# Nanobody mutations at a helical face of a ribosomal subunit interface protein

A loop tryptophan, set beside a largely helical surface, marked the site on the target, a ribosomal subunit interface protein from Betaproteobacteria. All structures were computed rather than measured, as was each judgment that a mutation strengthened, weakened or preserved binding.

Target: MKIDIRSQGITVSDDLREHIERCVNFGLDWAEHDVDRIVVSLSDINGPRGGNDKRCHLRIPLSRMRDVVIEEVACDLQAAIAHAVDRAAGSLERSLSRQREFGPTPVFSAEE

Starting nanobody, numbered sequentially: EVQLVESGGGLVQAGGSLRLSCVASGITSSSPRMAWYRQPPGNERDWVATIMDEGTRPADSVKGRFTVSRDNAKNTLYLQMNSLEPEDTATYYCWDMGSMIWGQGTLVTVSS

Modelled complex:
């Protein structure tokens, strides 16, 4: 599985990169035959005015159903990434189960 | 705090069976996803099987031989290993997605 990491206003250190890779690999290894890549986009949404909120946007491109898209905002970026991957795994699990039962259908994949 | 403790490892003859257990304590996670991984001597940790809300997913190398299950009343994850081969020799680890915690591992040795 390829992990495409993008950032704005956040430095992606070696430690942060390792965390992203660990979350994605261990969260999505079960889908190794269904997912080729994931796009992880990180940003600092509060800027210099205050607050500590960070944004993690995940997109899993899929060929025969809607992409899985998850957004998390939290003060702890590592926690936001882990939670976003877990939500993406859950959304993907539900979409794949529906596909196996009834075949591919166009559905909204960004469930809450 | 979440802790995972694996047990049930040991020495077994090729063709034999073994059942591993992973007891989880201190559960605060909302994620239903747990997994088994294994690390063969001198090699990297490999995914074995995952349990989730919609069912289970085995890796291709163990499909039809290993079965993952869970007893929620005991907070215990199981791995039933049948038709064991020398290539299955590894330290087996339990992984909890919600807490991102590993157990300490249990050694399985399959002799020819």
């Amino acid at each position: 599985m390829k992990i495409d990491i993008r950032s704005q206003g956040i430095t992606v250190s070696d430690d942060l990169r390792e965390h992203i890779e660990r979350c994605v690999n261990f969260g999505l290894d079960w889908a190794e035959h269904d997912v080729d890549r994931i796009v992880v986009s990180l940003s600092d949404i509060n800027g210099p005015r205050g607050g500590n909120d960070k944004r993690c946007h995940l997109r899993i491109p899929l060929s025969r159903m809607r992409d899985v898209v998850i957004e998390e905002v939290a003060c702890d970026l590592q926690a936001a990434i882990a939670h976003a991957v877990d939500r993406a795994a859950g959304s993907l699990e539900r979409s794949l189960s529906r596909q196996r039962e009834f075949g591919p259908t166009p559905v909204f994949s960004a469930e809450e | 705090e979440v802790q995972l403790v694996e047990s049930g490892g040991g020495l077994v003859q090729a063709g034999g069976s073994l059942r591993l257990s992973c007891v989880a304590s201190g559960i605060t996670s909302s994620s239903p996803r747990m997994a088994w991984y294994r690390q063969p001597p001198g090699n990297e940790r490999d995914w074995v099987a995952t349990i989730m809300d919609e069912g289970t997913r085995p890796a291709d190398s163990v499909k039809g031989r290993f079965t993952v299950s869970r007893d929620n009343a005991k907070n215990t994850l199981y791995l039933q290993m049948n038709s064991l081969e020398p290539e299955d020799t590894a330290t087996y680890y339990c992984w909890d997605m919600g807490s991102m915690i590993w157990g300490q591992g249990t050694l399985v040795t399959v002799s020819s």

The target's Trp30 lay against binder Trp47, Thr50, Met52 and Arg57, and its Phe26 against binder Tyr37, Trp95 and Trp102. Target Asp86 and Glu93 made polar contacts with the nanobody's CDR1 and CDR2 loops. Below, mutated positions belong to the binder and the residues they touched to the target.

## CDR1, CDR2 and the acidic patch

Ser31Ala and Thr50Ser replaced a hydrogen-bond partner of Asp86 and a threonine resting on Trp30. The mutant scored below the starting design. Ala31 had no stable contact and Ser50 only grazed Trp30, so either loss may have contributed.

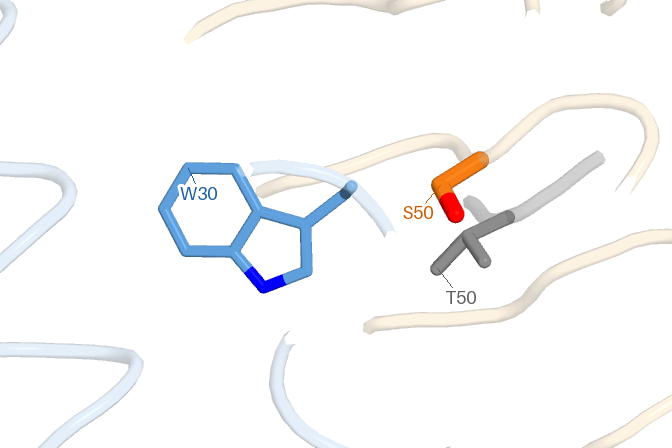
Thr50Ser is shown beside target Trp30, with the old side chain gray, the new one orange and the target blue. Throughout, dashed lines are the polar contacts of just the one model drawn; the text follows the consensus of the predictions, so the two can differ.

Ser31His came with Arg33Thr in CDR1. Both original residues hydrogen-bonded to Asp86, and Arg33 also touched Ala89 and formed salt bridges with Asp86 and Glu93. Predicted affinity fell sharply. His31 found no lasting partner, while Thr33 kept hydrogen bonds to Asp86. A short, neutral residue probably suited this acidic patch less well, although the two mutations were not separated.

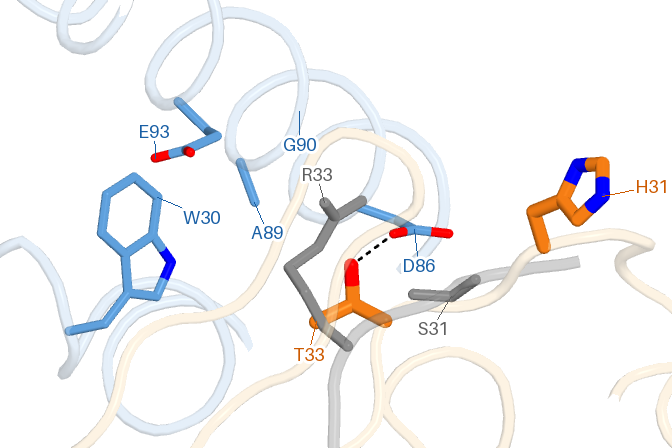
Arg33Thr and Ser31His appear with target Asp86, Ala89 and Glu93.

Gly55Arg changed a CDR2 glycine that only brushed Glu93. The mutant was predicted to bind far more weakly. It could not be placed reliably on the target; the loop may have needed glycine's small size or backbone freedom.

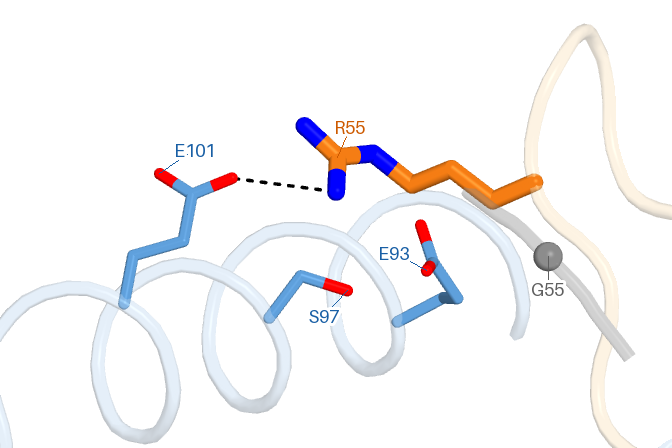
Gly55Arg is drawn with target Glu93, Ser97 and Glu101.

Arg33Asn and Glu54Asp altered the arginine bridging Asp86 and Glu93 and a CDR2 glutamate lying against Glu93. The pair scored far below the starting design. No dependable binding geometry emerged, and loss of the positive charge was one plausible cause.

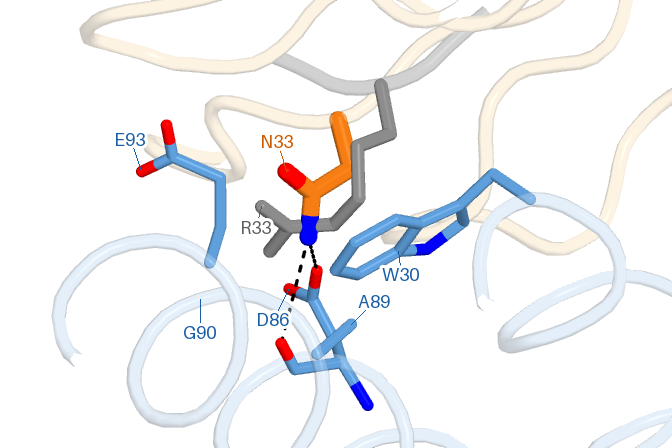
Arg33Asn is shown among target Trp30, Asp86 and Glu93.

Glu54Leu replaced that glutamate alone, whose backbone hydrogen-bonded to Glu93 while their negative charges sat close together. Predicted affinity rose, and this mutant became the running best. Leu54 kept the backbone bond and lay along Glu93 and Arg94, probably relieving repulsion while covering the nonpolar stems of both side chains.

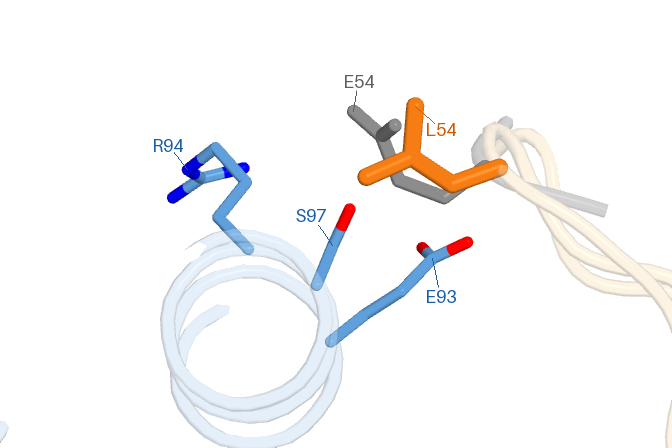
Glu54Leu appears beside target Glu93, Arg94 and Ser97.

## Around target Trp30 and Glu93

Met52Pro and Met100Asn removed methionines that touched Trp30 and Glu93 from CDR2, and Cys23 and Ala82 from CDR3. The mutant scored far below the running best. The nanobody shifted, Pro52 held no steady contact, and Asn100 met Ala79 and Ala82. Proline may have distorted CDR2, though the polar asparagine could also have contributed.

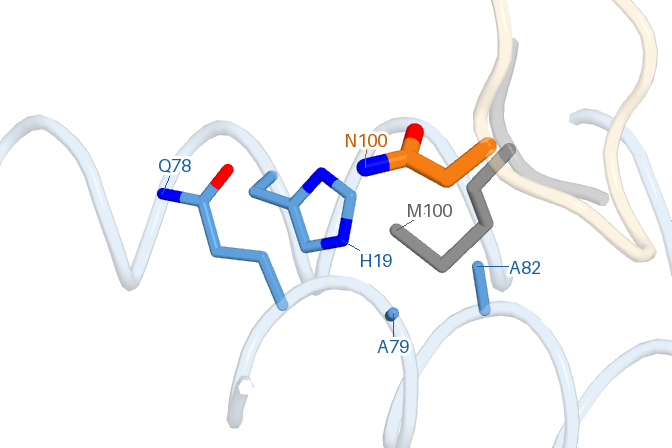
Met100Asn is shown near target Ala79 and Ala82, with the old binder superimposed on the new pose.

Arg57Tyr was combined with Met97Phe. In CDR2, Arg57 had contacted Trp30 and paired with Asp34, but lay near the like-charged Arg100; in CDR3, Met97 had covered Gly27, Val85 and Asp86. Predicted affinity was essentially unchanged, and the mutant was not kept. Tyr57 lay against Trp30 and hydrogen-bonded to Glu93, while Phe97 touched Phe26 and Gly27. A gain at one position may have offset a loss at the other.

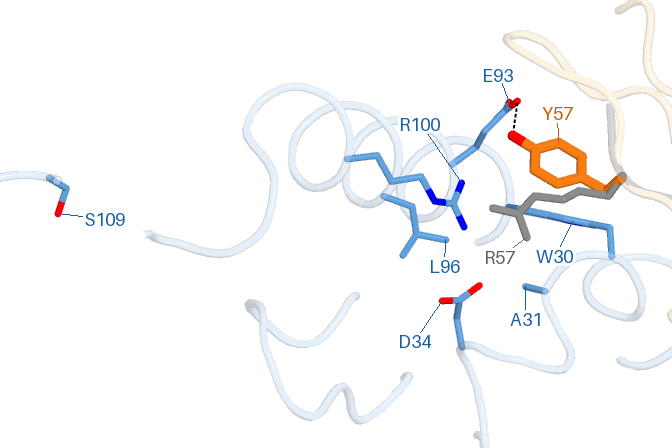
Arg57Tyr is drawn with target Trp30, Asp34, Glu93 and Arg100.

Leu54Val and Gly55Arg changed the leucine on Glu93 and Arg94 and the glycine skirting Glu93. Predicted affinity dropped steeply. No reliable complex was obtained, as with Gly55Arg alone, so the arginine was probably enough to explain the result.

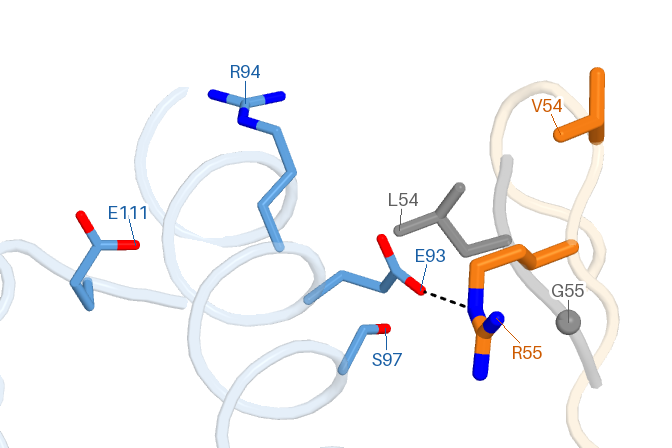
Gly55Arg and Leu54Val appear near target Glu93, Arg94 and Ser97.

Met52Leu and Arg57Tyr replaced two neighbors of Trp30, which also contacted Glu93 and Asp34, respectively. The mutant was predicted to bind more tightly, and both mutations joined Glu54Leu in the running best. In a shifted pose, both new residues pressed against Trp30 and Glu93, and Tyr57 hydrogen-bonded to Glu93. Better packing and less repulsion from target Arg100 may have outweighed the loss of binder Ser31's bond to Asp86 and binder Arg33's salt bridge to Glu93. Neither mutation was tested alone.

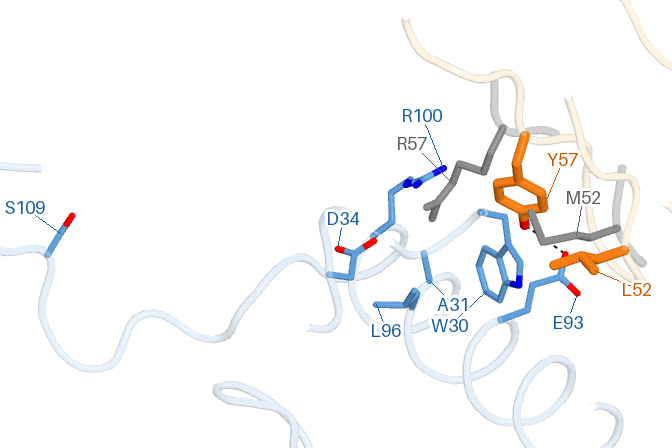
Arg57Tyr and Met52Leu are shown with target Trp30, Glu93 and Arg100.

## CDR3 and CDR2 along the helical face

Met97Ile, Gly98Tyr and Met100Ala were made together in CDR3. Met97 had touched Gly27, Asp86 and Ala89, Gly98 had scarcely reached Asp86, and Met100 had rested on Cys23 and Ala82. The mutant scored above the running best, and all three mutations were carried forward. Ile97 fitted against Gly27, Val85 and Asp86, Tyr98 covered His83 and Asp86 and hydrogen-bonded to His83, and Ala100 made only glancing contact. The added tyrosine surface offered a plausible explanation, but its share was not isolated.

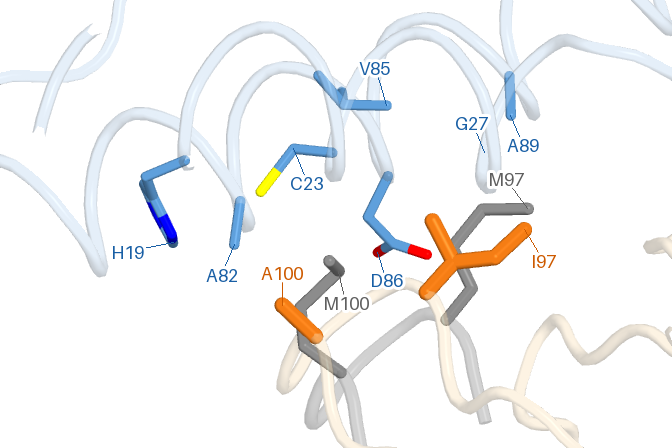
Met97Ile and Met100Ala appear with target Cys23, Gly27, Ala82, Val85 and Asp86.

Thr50Trp, Asp53Asn and Gly55Tyr all lay in CDR2. Thr50 had touched Trp30, the other two had made backbone hydrogen bonds to Glu93, and Asp53 had formed a salt bridge with Arg94. Binding was predicted to be much weaker. The mutant had no trustworthy placement, perhaps because two large rings crowded the interface and a charge pair was removed.

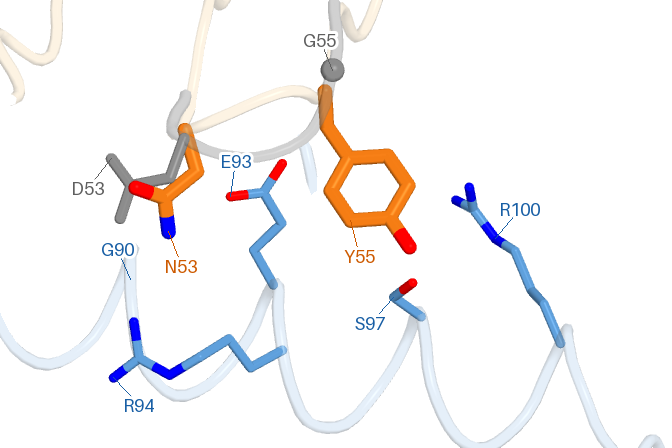
Asp53Asn and Gly55Tyr are drawn near target Glu93 and Arg94, with the mutant overlaid on the earlier design's pose.

Leu52Ile, Tyr57Phe and Ile97Pro altered the pair on Trp30 and Glu93 and the residue over Gly27, Val85 and Asp86. Predicted affinity fell by a wide margin. Ile52 kept only Glu93, Phe57 kept only Trp30, and Pro97 had no persistent contact. Lost packing and the missing tyrosine hydroxyl could each have mattered.

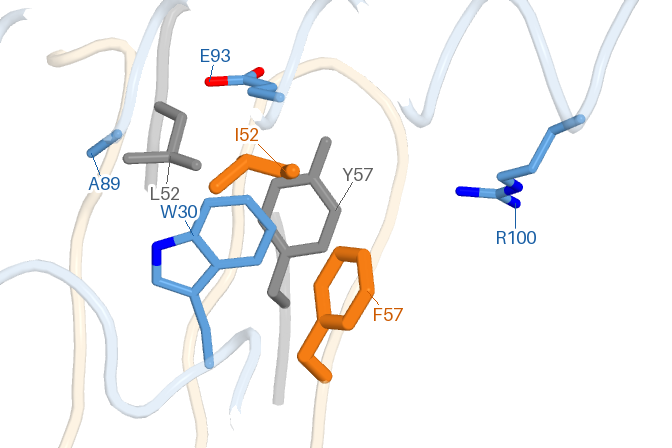
Tyr57Phe and Leu52Ile are shown beside target Trp30 and Glu93.

Ile97Trp alone enlarged the side chain facing Gly27, Val85 and Asp86. It scored far below the running best. Trp97 kept those partners, added Cys23 and Phe26, and hydrogen-bonded to Asp86, so its own contacts did not explain the decline. Binder Tyr37, however, lost its hydrogen bonds to the backbone of target Asn25 and Phe26, suggesting that the bulky ring disturbed the neighboring fit.

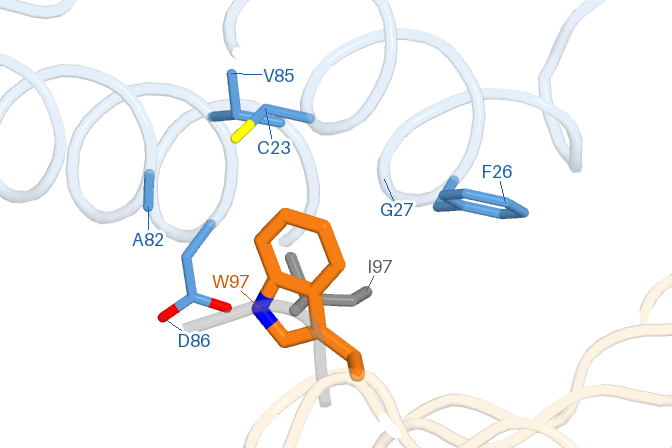
Ile97Trp appears among target Cys23, Phe26, Gly27, Val85 and Asp86.

## The aromatic contacts and the CDR2 turn

Thr50Trp, Tyr57Phe and Trp95Tyr changed two residues on Trp30, the second also bonded to Glu93, and a CDR3 tryptophan on Arg22 and Phe26. The mutant was predicted to bind far more weakly. No convincing pose was found, as in the other mutant containing Thr50Trp, which suggested crowding at position 50 without establishing it.

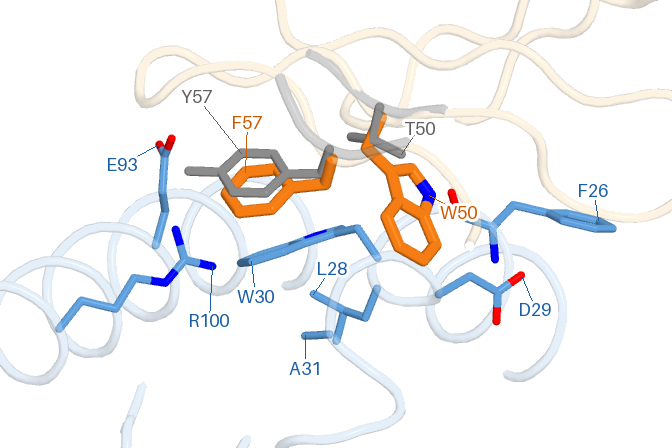
Tyr57Phe and Thr50Trp are drawn near target Trp30 and Glu93, with the mutant overlaid on the earlier design's pose.

Leu54Gly removed the side chain lying along Glu93 and Arg94. Predicted affinity fell markedly. Gly54 retained the backbone bond to Glu93 but none of the packing. Leucine therefore seemed to do more than eliminate a negative charge, probably supplying surface contact and restraining the turn.

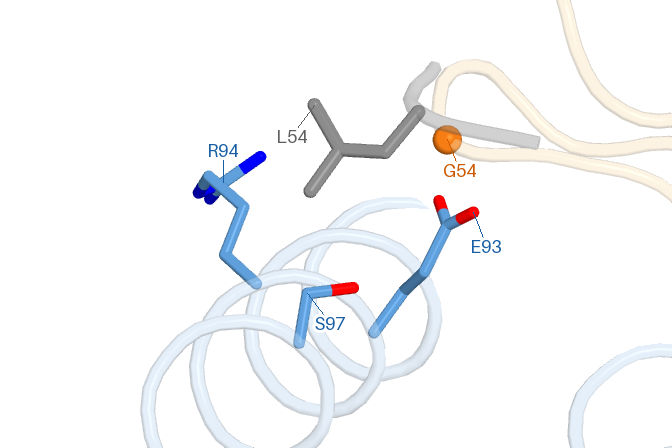
Leu54Gly is shown with target Glu93, Arg94 and Ser97.

Leu52Phe and Tyr57Ala enlarged one of the residues spanning Trp30 and Glu93 and shortened the other. The mutant scored far below the running best. The pose moved, and although Phe52 reached both partners, Ala57 only skimmed Trp30 and lacked the Glu93 bond. A ring at position 52 apparently could not substitute for tyrosine at 57.

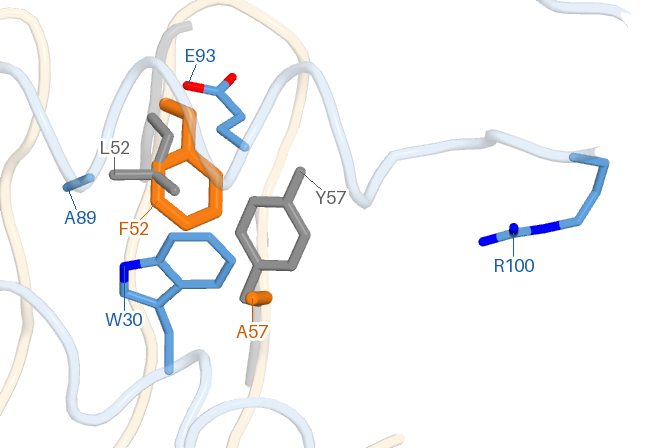
Leu52Phe and Tyr57Ala appear beside target Trp30, Ala89 and Glu93.

## The whole interface

The best design carried Met52Leu, Glu54Leu, Arg57Tyr, Met97Ile, Gly98Tyr and Met100Ala. It was predicted to bind far more tightly than the starting nanobody, through a confidently modelled interface.

Final nanobody: EVQLVESGGGLVQAGGSLRLSCVASGITSSSPRMAWYRQPPGNERDWVATILDLGTYPADSVKGRFTVSRDNAKNTLYLQMNSLEPEDTATYYCWDIYSAIWGQGTLVTVSS

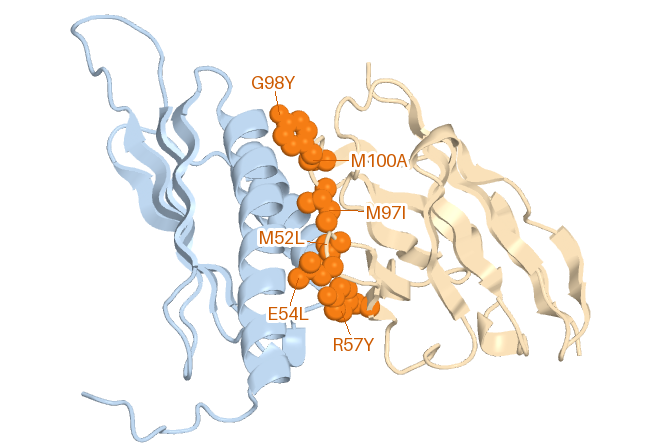
The final complex shows the target in pale blue, the binder in pale orange and the side chains that differ from the start as orange spheres.

The predictions favored nonpolar and aromatic cover for target Trp30, from binder Trp47, Thr50, Leu52 and Tyr57, and for target Phe26, from binder Tyr37, Trp95 and Trp102. Target Glu93 was best met by CDR2 backbone hydrogen bonds, a tyrosine hydroxyl at binder position 57 and leucine at 54, the only gain traced to a single mutation. Around target Asp86 and His83, the favored binder had a positive Arg33, a compact aliphatic Ile97 and an aromatic, hydrogen-bonding Tyr98.

Single mutations indicated that the binder should avoid glutamate or glycine at 54, arginine in place of Gly55 and tryptophan at 97. Less certainly, because they came in combinations, the predictions also disfavored replacing Arg33 or Thr50, removing the Tyr57 hydroxyl, and placing proline at 52 or 97.